# Reading a nanobody's interface with a putative quinol monooxygenase

The target is a putative quinol monooxygenase from Burkholderia vietnamiensis, possibly just one domain of it. The site spans helices, neighboring strands and loops, and the binder is a nanobody (VHH).

Target sequence: MSKQYVVATITADPRHVAAVEDALLSAVPAVRNEDGCEQYELHRHRDASHRFTMIERWRDEHALRAWRSAGIPDASACARR

Starting nanobody: QVQLVESGGGLVQAGGSLRLSCAASGRTFGIIEMGWFRQAPGKERESVAAIRWTGGSTHYADSVKGRFTISRDNSKNTVYLQMNSLKPEDTAVYYCAAHAIKFSEDYSYRDYWGQGTQVTVSS

The predicted pose of the binder on its target:
């Protein structure tokens, strides 16, 4: 089972950069408590205040997929397809 | 990722007041902005008021400025719409909406909607 490494660049709409940063900062402690999360770090770009990078490491693909799908209601559309 | 439930709708006479509530649950840490939309019969859904999650700046449709106030309870994931000096033209289904980050591989923005609450203003 291979560890999953993610480097995600988030470009905030200039109209609400502060709200995006706060949302991402609030997510950090919550996501670090998710099953299989080994690393979840928010980085703000030094020369582009509206850009962020999230550095992630997950135990395996199952853990990453479970995180990315969590919080979706038991959606009948997904279940039917 | 985010679920929204509206409450507070009802029947009121013109000139009266109502207060709508919208409770957010789920991954509320991703919310960027919340607001209210409304849809009257035979009309398109329109923006009414919005509040930014951080900083609390607000925006209003011209037709409601001075009469409606959007606010947020700092201790709860709840947004309110205080509607004063109500007019029959305010009759509509009012929807709560949230603009939020979907925590996925691309961290996309998504809009989440409540079920709506009926507001009826009689003359």
């Amino acid at each position: 089972m291979s560890k999953q490494y993610v480097v995600a660049t988030i470009t905030a709409d200039p109209r609400h950069v502060a709200a995006v940063e706060d949302a991402l900062l609030s997510a950090v402690p919550a996501v670090r408590n998710e099953d299989g999360c080994e690393q979840y770090e928010l980085h703000r770009h030094r020369d582009a205040s509206h850009r962020f990078t999230m550095i992630e490491r997950w135990r395996d693909e199952h853990a990453l997929r479970a995180w990315r799908s969590a919080g979706i209601p038991d959606a009948s559309a997904c279940a039917r397809r | 990722q985010v679920q929204l439930v509206e409450s507070g709708g009802g029947l009121v006479q013109a000139g009266g007041s109502l207060r709508l509530s919208c409770a957010a649950s789920g991954r509320t840490f991703g919310i960027i902005e919340m607001g209210w939309f409304r849809q009257a019969p035979g009309k398109e859904r329109e923006s009414v008021a919005a509040i930014r999650w951080t900083g609390g700046s607000t925006h209003y449709a011209d037709s409601v400025k001075g009469r409606f106030t959007i606010s947020r309870d700092n201790s709860k994931n709840t947004v309110y719409l205080q509607m004063n000096s109500l007019k029959p033209e305010d009759t509509a289904v009012y929807y709560c909406a949230a603009h939020a980050i979907k925590f996925s591989e691309d961290y996309s923005y998504r809009d989440y909607w409540g079920q709506g609450t009926q507001v009826t203003v009689s003359s």

Numbering is sequential along each chain, with no antibody scheme. All structures and binding effects here are model predictions, so please don't take them for experimental results.

Every change is in the nanobody. Each mutant is built on and compared with the parent, meaning the best design so far. Changes come in pairs, so blaming or crediting just one is an inference.

## CDR3 at the strands, CDR1 and CDR2 along the helices

The predicted effect of R27->L + Y107->R on affinity is severely detrimental. In the parent, R27 in CDR1 lies against target W67 and hydrogen-bonds to its backbone. Y107 in CDR3 nestles among target A8, I10, L24 and M54, hydrogen-bonding to Y40 and E56. The mutant has no reliable pose, plausibly because arginine brings a charge into that largely greasy pocket while leucine cannot make the side-chain bond to W67.

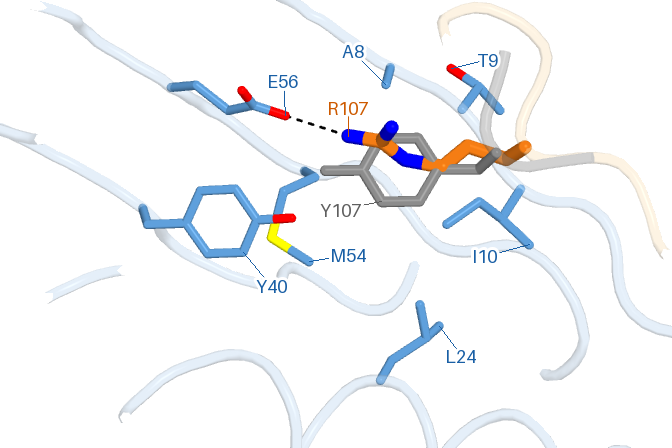
Y107->R near target I10, L24, Y40 and E56, with the old side chain gray, the new one orange and target residues blue. Only one of the repeated predictions is pictured each time, with dashes for its possible hydrogen bonds; the description keeps to bonds found in a majority of the models.

The T54->F + Y107->V mutant is predicted to bind less strongly than the parent. In CDR2, phenylalanine touches target D22 and S26 but gives up threonine's hydrogen bond to D22 and contact with A19. Valine at 107 reaches only target I10. Hydrophobicity alone seems insufficient there without tyrosine's length and hydroxyl.

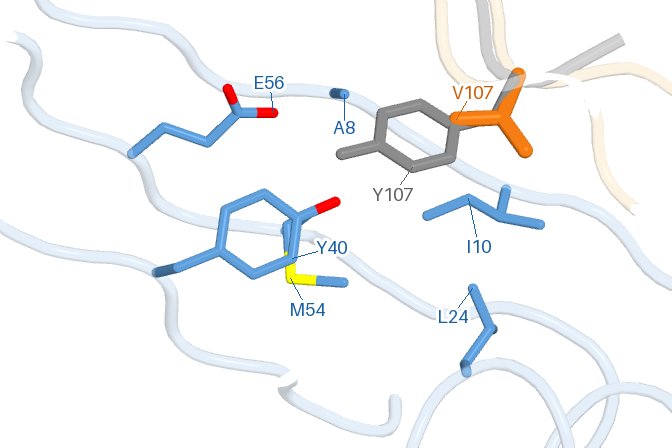
Y107->V with target A8, I10, L24, Y40, M54 and E56.

F29->Y + I32->F leaves modelled affinity about where it was. The pose shifts, and Y29 in CDR1 keeps target A27 and A30, trades S26 for V31 and hydrogen-bonds to E34 and W67. Nearby F32 covers target A19 and A23, where isoleucine covered H16, A19 and V20. Gains and losses may simply cancel.

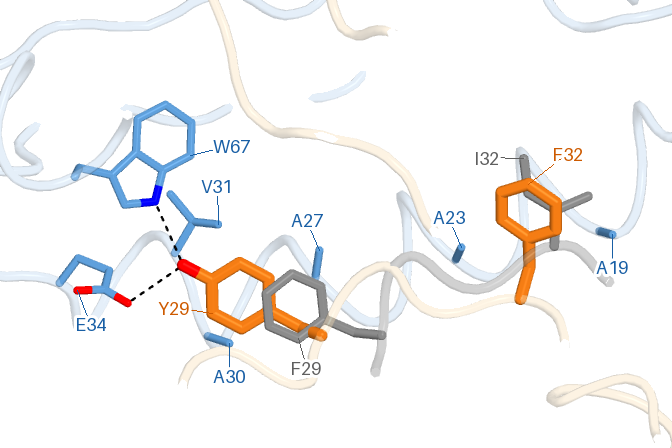
F29->Y + I32->F with target A19, A23, A27, E34 and W67.

For R52->D + I101->W, the prediction is a large impairment. R52 in CDR2 had touched target A19 and bonded to the R15 backbone, while I101 in CDR3 rested on target L24. No dependable pose emerges. Tryptophan may be too bulky, or aspartate may be unwelcome near a helix carrying target D22.

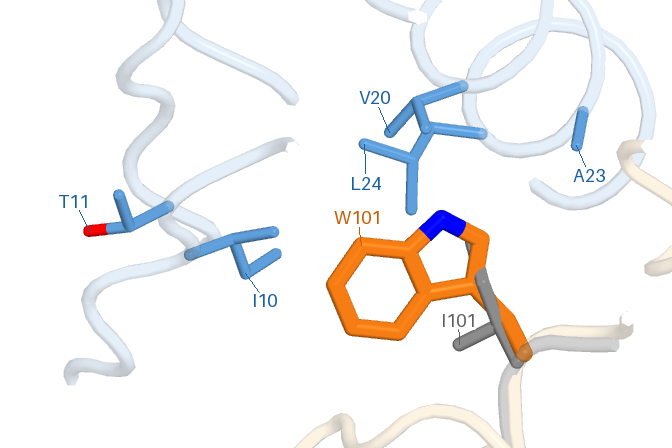
I101->W with target I10, V20, A23 and L24.

No real effect on affinity is expected from E105->R + Y109->P, both in CDR3. The salt bridge from position 105 to target R68 disappears, as do tyrosine's contact with target V20 and its bond to the D13 backbone. Elsewhere, binder R52 gains a bond to target H16 and binder I101 reaches A23. Neither original side chain looks indispensable.

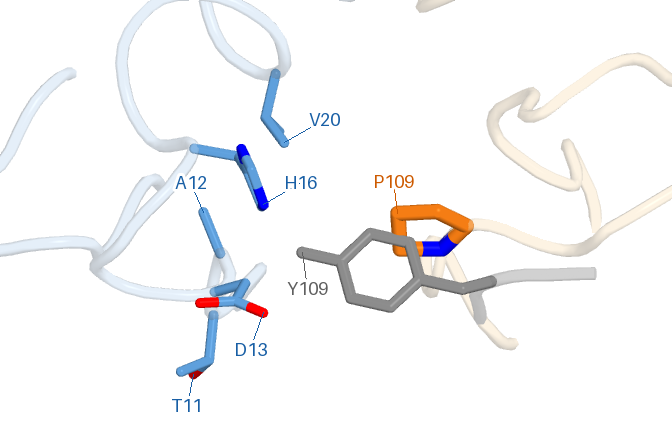
Y109->P with target T11, D13, H16 and V20.

Computed binding is far weaker for F29->Q + I101->D than for the parent, with no trustworthy pose. F29 had covered target S26, A27, A30 and W67, and I101 had covered L24. These surfaces are mostly nonpolar, so an amide and a carboxylate would probably shed water for little return.

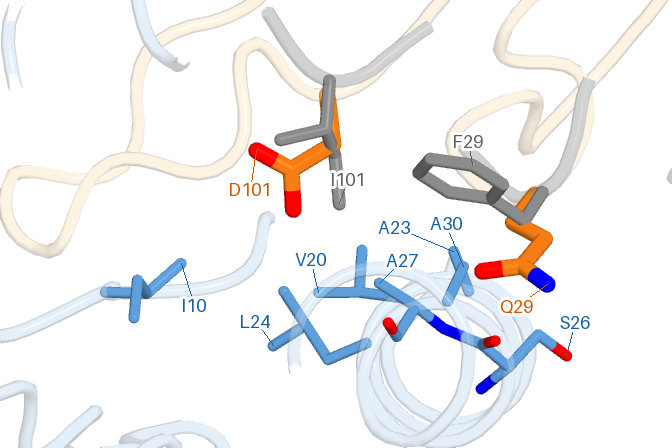
F29->Q + I101->D laid onto the parent's pose, near target L24, S26, A27 and A30.

I32->S + I101->V compromises predicted affinity. Serine keeps target A19 but lets go of H16 and V20, while valine still meets L24. Binder Y109 also loses its bond to the target D13 backbone. Smaller side chains probably leave this helix face less well covered.

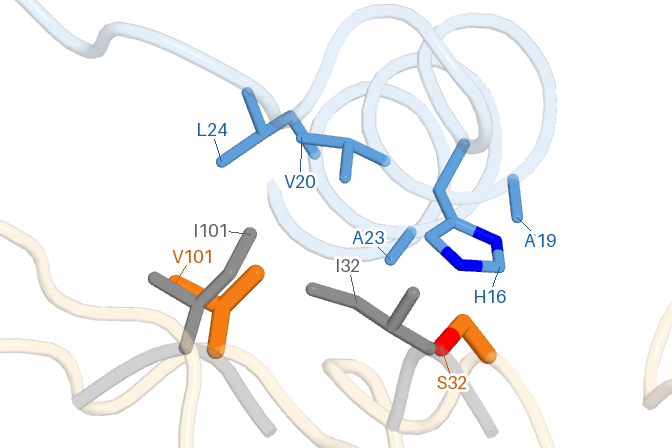
I32->S + I101->V with target H16, A19, V20 and L24.

With R27->M + Y107->H, expect a major impairment. The model cannot settle on a pose. Methionine lacks the donor groups arginine offers the target W67 backbone. Histidine is aromatic, but shorter and more polar than tyrosine, and may be unable to fill the pocket while reaching target Y40 and E56.

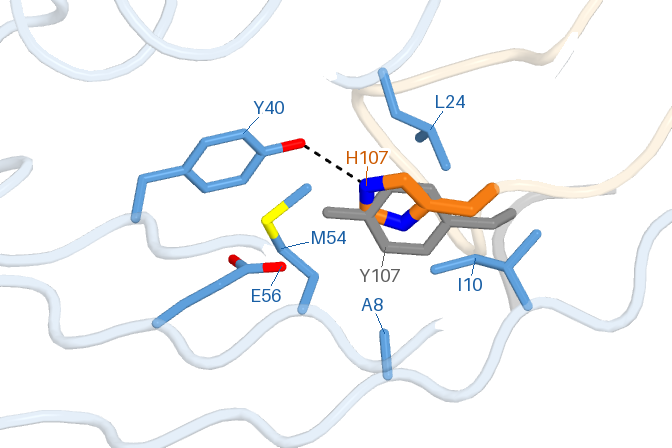
Y107->H with target I10, L24, Y40, M54 and E56.

The modelled effect of R27->V + Y109->N is detrimental. In a shifted pose, valine touches target G71 instead of W67, and binder F29 comes away from target A27 and A30. Asparagine bonds to the backbones of target T11 and D13 but gives up V20. The extra hydrogen bond apparently cannot make up for the lost contacts.

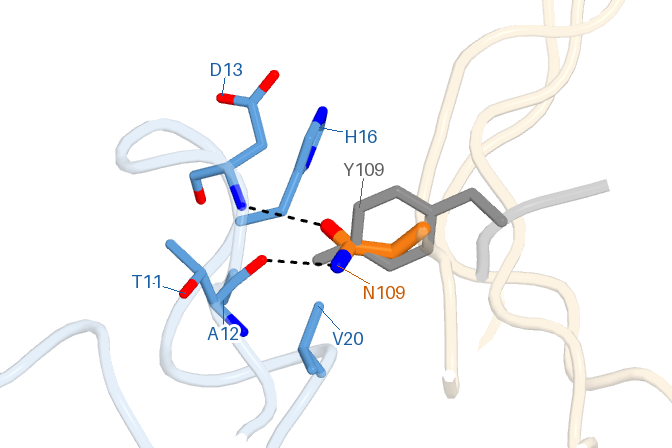
Y109->N with target T11, D13, H16 and V20.

F29->L + I101->F should bind about as strongly as the parent, according to the model. Leucine keeps target A27, A30 and W67, so a ring seems optional at 29. F101 extends from target L24 onto I10, V20 and A23, although binder Y109 loses its bond to target D13. The parent is still the starting design.

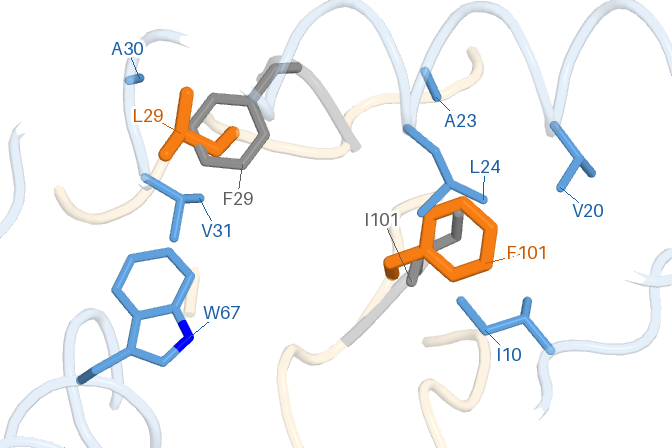
F29->L + I101->F with target I10, V20, L24, A30 and W67.

## Loop positions around the edge of the site

S104->T + Y109->S boosts predicted affinity, and this mutant becomes the parent. Threonine in CDR3 only grazes target R68, as serine did, and S109 gives up tyrosine's contacts with target D13 and V20. Binder R52 gains a bond to target H16 and binder I101 touches A23. Those gains also appeared with E105->R + Y109->P without a benefit, so the contacts don't explain this result.

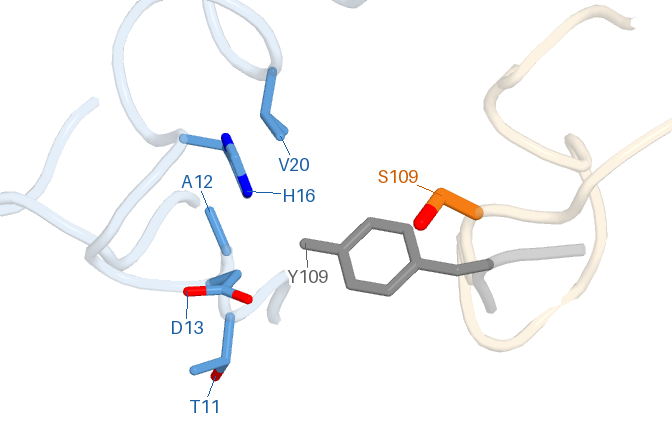
Y109->S with target T11, D13, H16 and V20.

T28->G + K102->L is a predicted improvement, and both changes carry forward. Neither old side chain held the target. Now G28 in CDR1 just brushes target W67, and L102 in CDR3 has no lasting contact. The pose shifts, however: binder R27 leaves target W67 for a salt bridge with E34, binder I32 meets target H16, and binder T54 picks up A18. The benefit may be indirect, perhaps from glycine letting CDR1 settle differently.

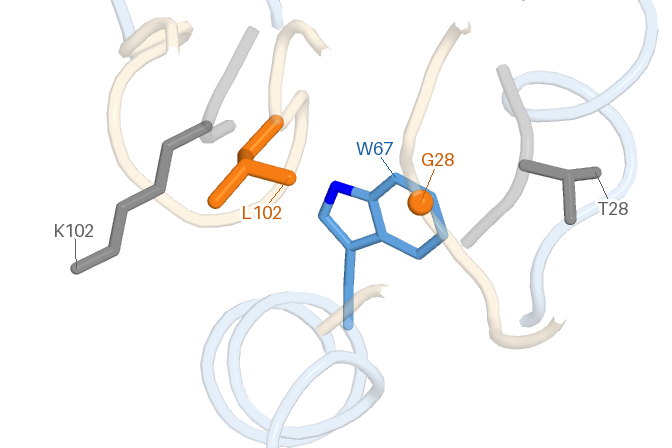
T28->G + K102->L near target W67, with the old binder laid onto the new pose.

## The helix faces under the CDRs

The expected effect of T54->M + T104->W on affinity is strongly detrimental. Binder T54 sits on target A18 and A19 and hydrogen-bonds to D22, whereas methionine merely touches D22. T104, which in this parent rests on target W67 and R68, keeps only R68 as tryptophan. Both larger residues cover less, suggesting that compact ones fit better.

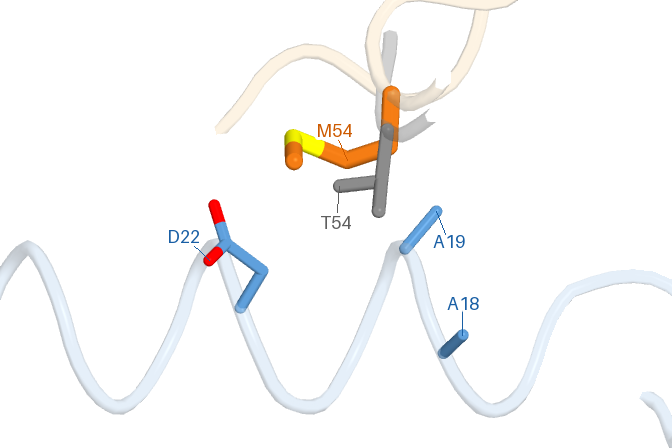
T54->M with target A18, A19 and D22.

I32->M + I101->G is modelled as binding much less strongly than the parent, and its pose is uncertain. I32 had covered target H16, A19 and V20, while I101 only skimmed I10, V20, A23 and L24. Flexible methionine may fit less snugly, and glycine could leave a gap or loosen CDR3.

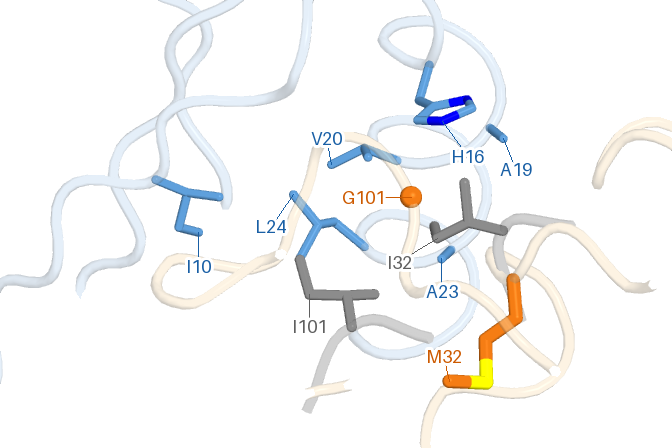
I32->M + I101->G laid onto the parent's pose, near target H16, A19, V20 and L24.

G28->P + S109->E lowers computed affinity. Proline loses glycine's light touch on target W67. Glutamate, unlike serine, bonds to target H16 and the D13 backbone, but brings its negative charge close to D13's own. The pose shifts and binder I32 leaves target H16 and V20. Charge repulsion and a stiffer CDR1 are both plausible costs.

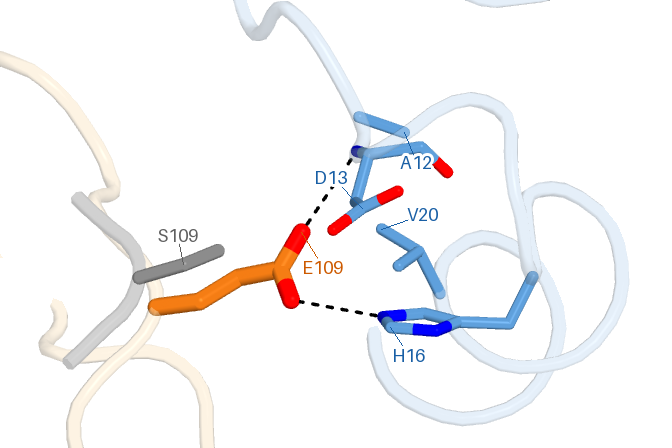
S109->E with target A12, D13, H16 and V20.

For R27->T + G30->L, the forecast is a large impairment. Threonine forfeits the salt bridge to target E34 and only brushes S69 and A70. Where G30 in CDR1 skimmed target A23, leucine presses on A23, L24 and I72. The pose moves, and binder T54 loses target A18, A19 and its bond to D22. Added bulk may be levering CDR2 away.

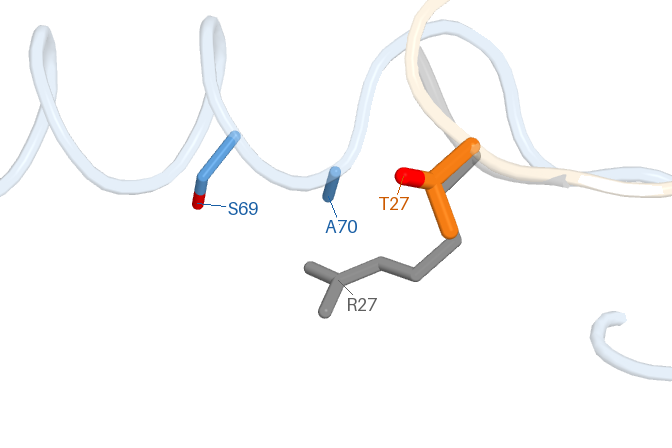
R27->T near target S69 and A70, with the old binder laid onto the new pose.

The predicted effect of R52->S + S109->Y is beneficial, making this the new parent. S52 drops arginine's bond to the target R15 backbone and makes no stable contact. The restored Y109 lies on target V20 and now bonds to the T11 backbone, where it originally used D13. That may explain the gain, but tyrosine was dispensable earlier, so its value probably depends on its surroundings.

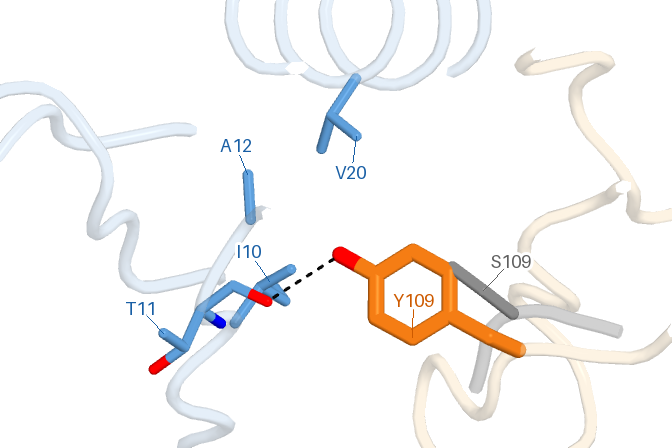
S109->Y with target I10, T11, A12 and V20.

G30->N + F103->Y is expected to bind far more weakly than the parent. Asparagine presses on target A23 and bonds to S26, where glycine took almost no room. F103 in CDR3 had covered target A23, L24 and A27, but tyrosine moves to A27, V31 and W67. Its hydroxyl may suit the nonpolar patch poorly, and position 30 may again be crowded.

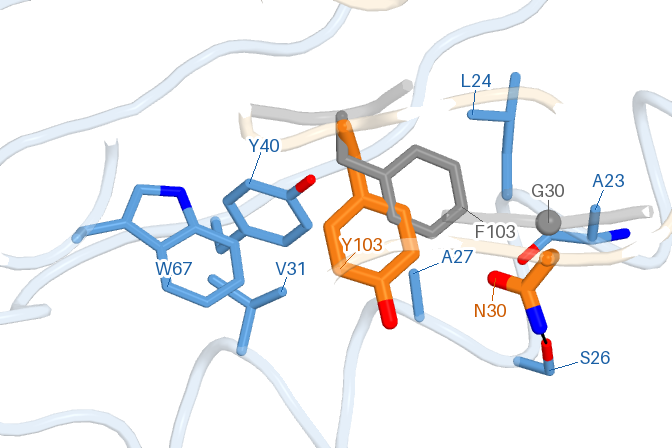
F103->Y + G30->N with target A23, L24, S26, A27 and W67.

G28->T + T54->S sharply reduces predicted affinity. Serine preserves threonine's contacts with target A18, A19 and D22, hydrogen bond included, while T28 makes no lasting contact. The pose shifts, breaking binder R27's salt bridge with target E34 and pulling binder F103 off A23 and L24. This points toward position 28, though the lost methyl at 54 could also matter.

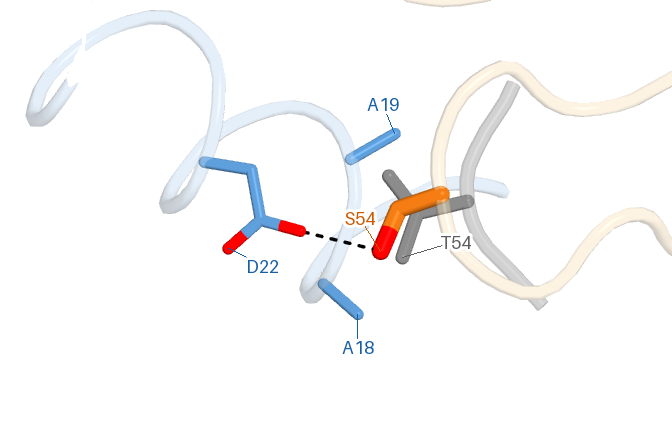
T54->S with target A18, A19 and D22.

## The interface as a whole

The best design is the parent produced by R52->S + S109->Y. Relative to the start it carries T28->G + R52->S + K102->L + S104->T, with position 109 back at tyrosine. It is predicted to bind far better, with a confidently modelled interface.

Final nanobody: QVQLVESGGGLVQAGGSLRLSCAASGRGFGIIEMGWFRQAPGKERESVAAISWTGGSTHYADSVKGRFTISRDNSKNTVYLQMNSLKPEDTAVYYCAAHAILFTEDYSYRDYWGQGTQVTVSS

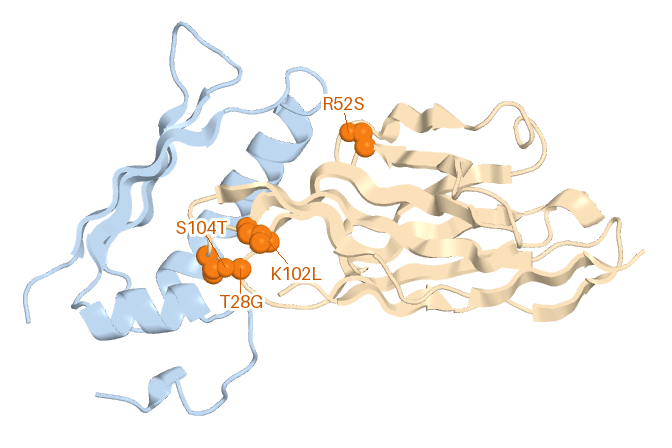
The whole final complex, with the target pale blue, the binder pale orange and side chains that differ from the start as orange spheres.

The predictions favor tyrosine at binder position 107, filling the pocket of target A8, I10, L24 and M54 while bonding to Y40 and E56. Along the helix, they favor hydrophobic I32 on target H16, A19 and V20, F103 on A23, L24 and A27, and compact T54 bonding to D22. Position 101 accepts isoleucine or phenylalanine, and 29 accepts phenylalanine, tyrosine or leucine.

Around the rim, the favored design pairs binder R27 with target E34 and binder D106 with target R68, and rests binder T104 on target W67 and R68. With serine at 52, binder Y109 covers target V20 and bonds to the T11 backbone. Glycine is preferred at binder positions 28 and 30.

Bearing in mind that every change had a partner, the predictions argue against replacing binder R27 or Y107, adding bulk at 30 or 54, putting a tiny or charged residue at 101, or placing an acid beside target D13. New contacts are a poor bargain when the shifted pose gives up the ones already there.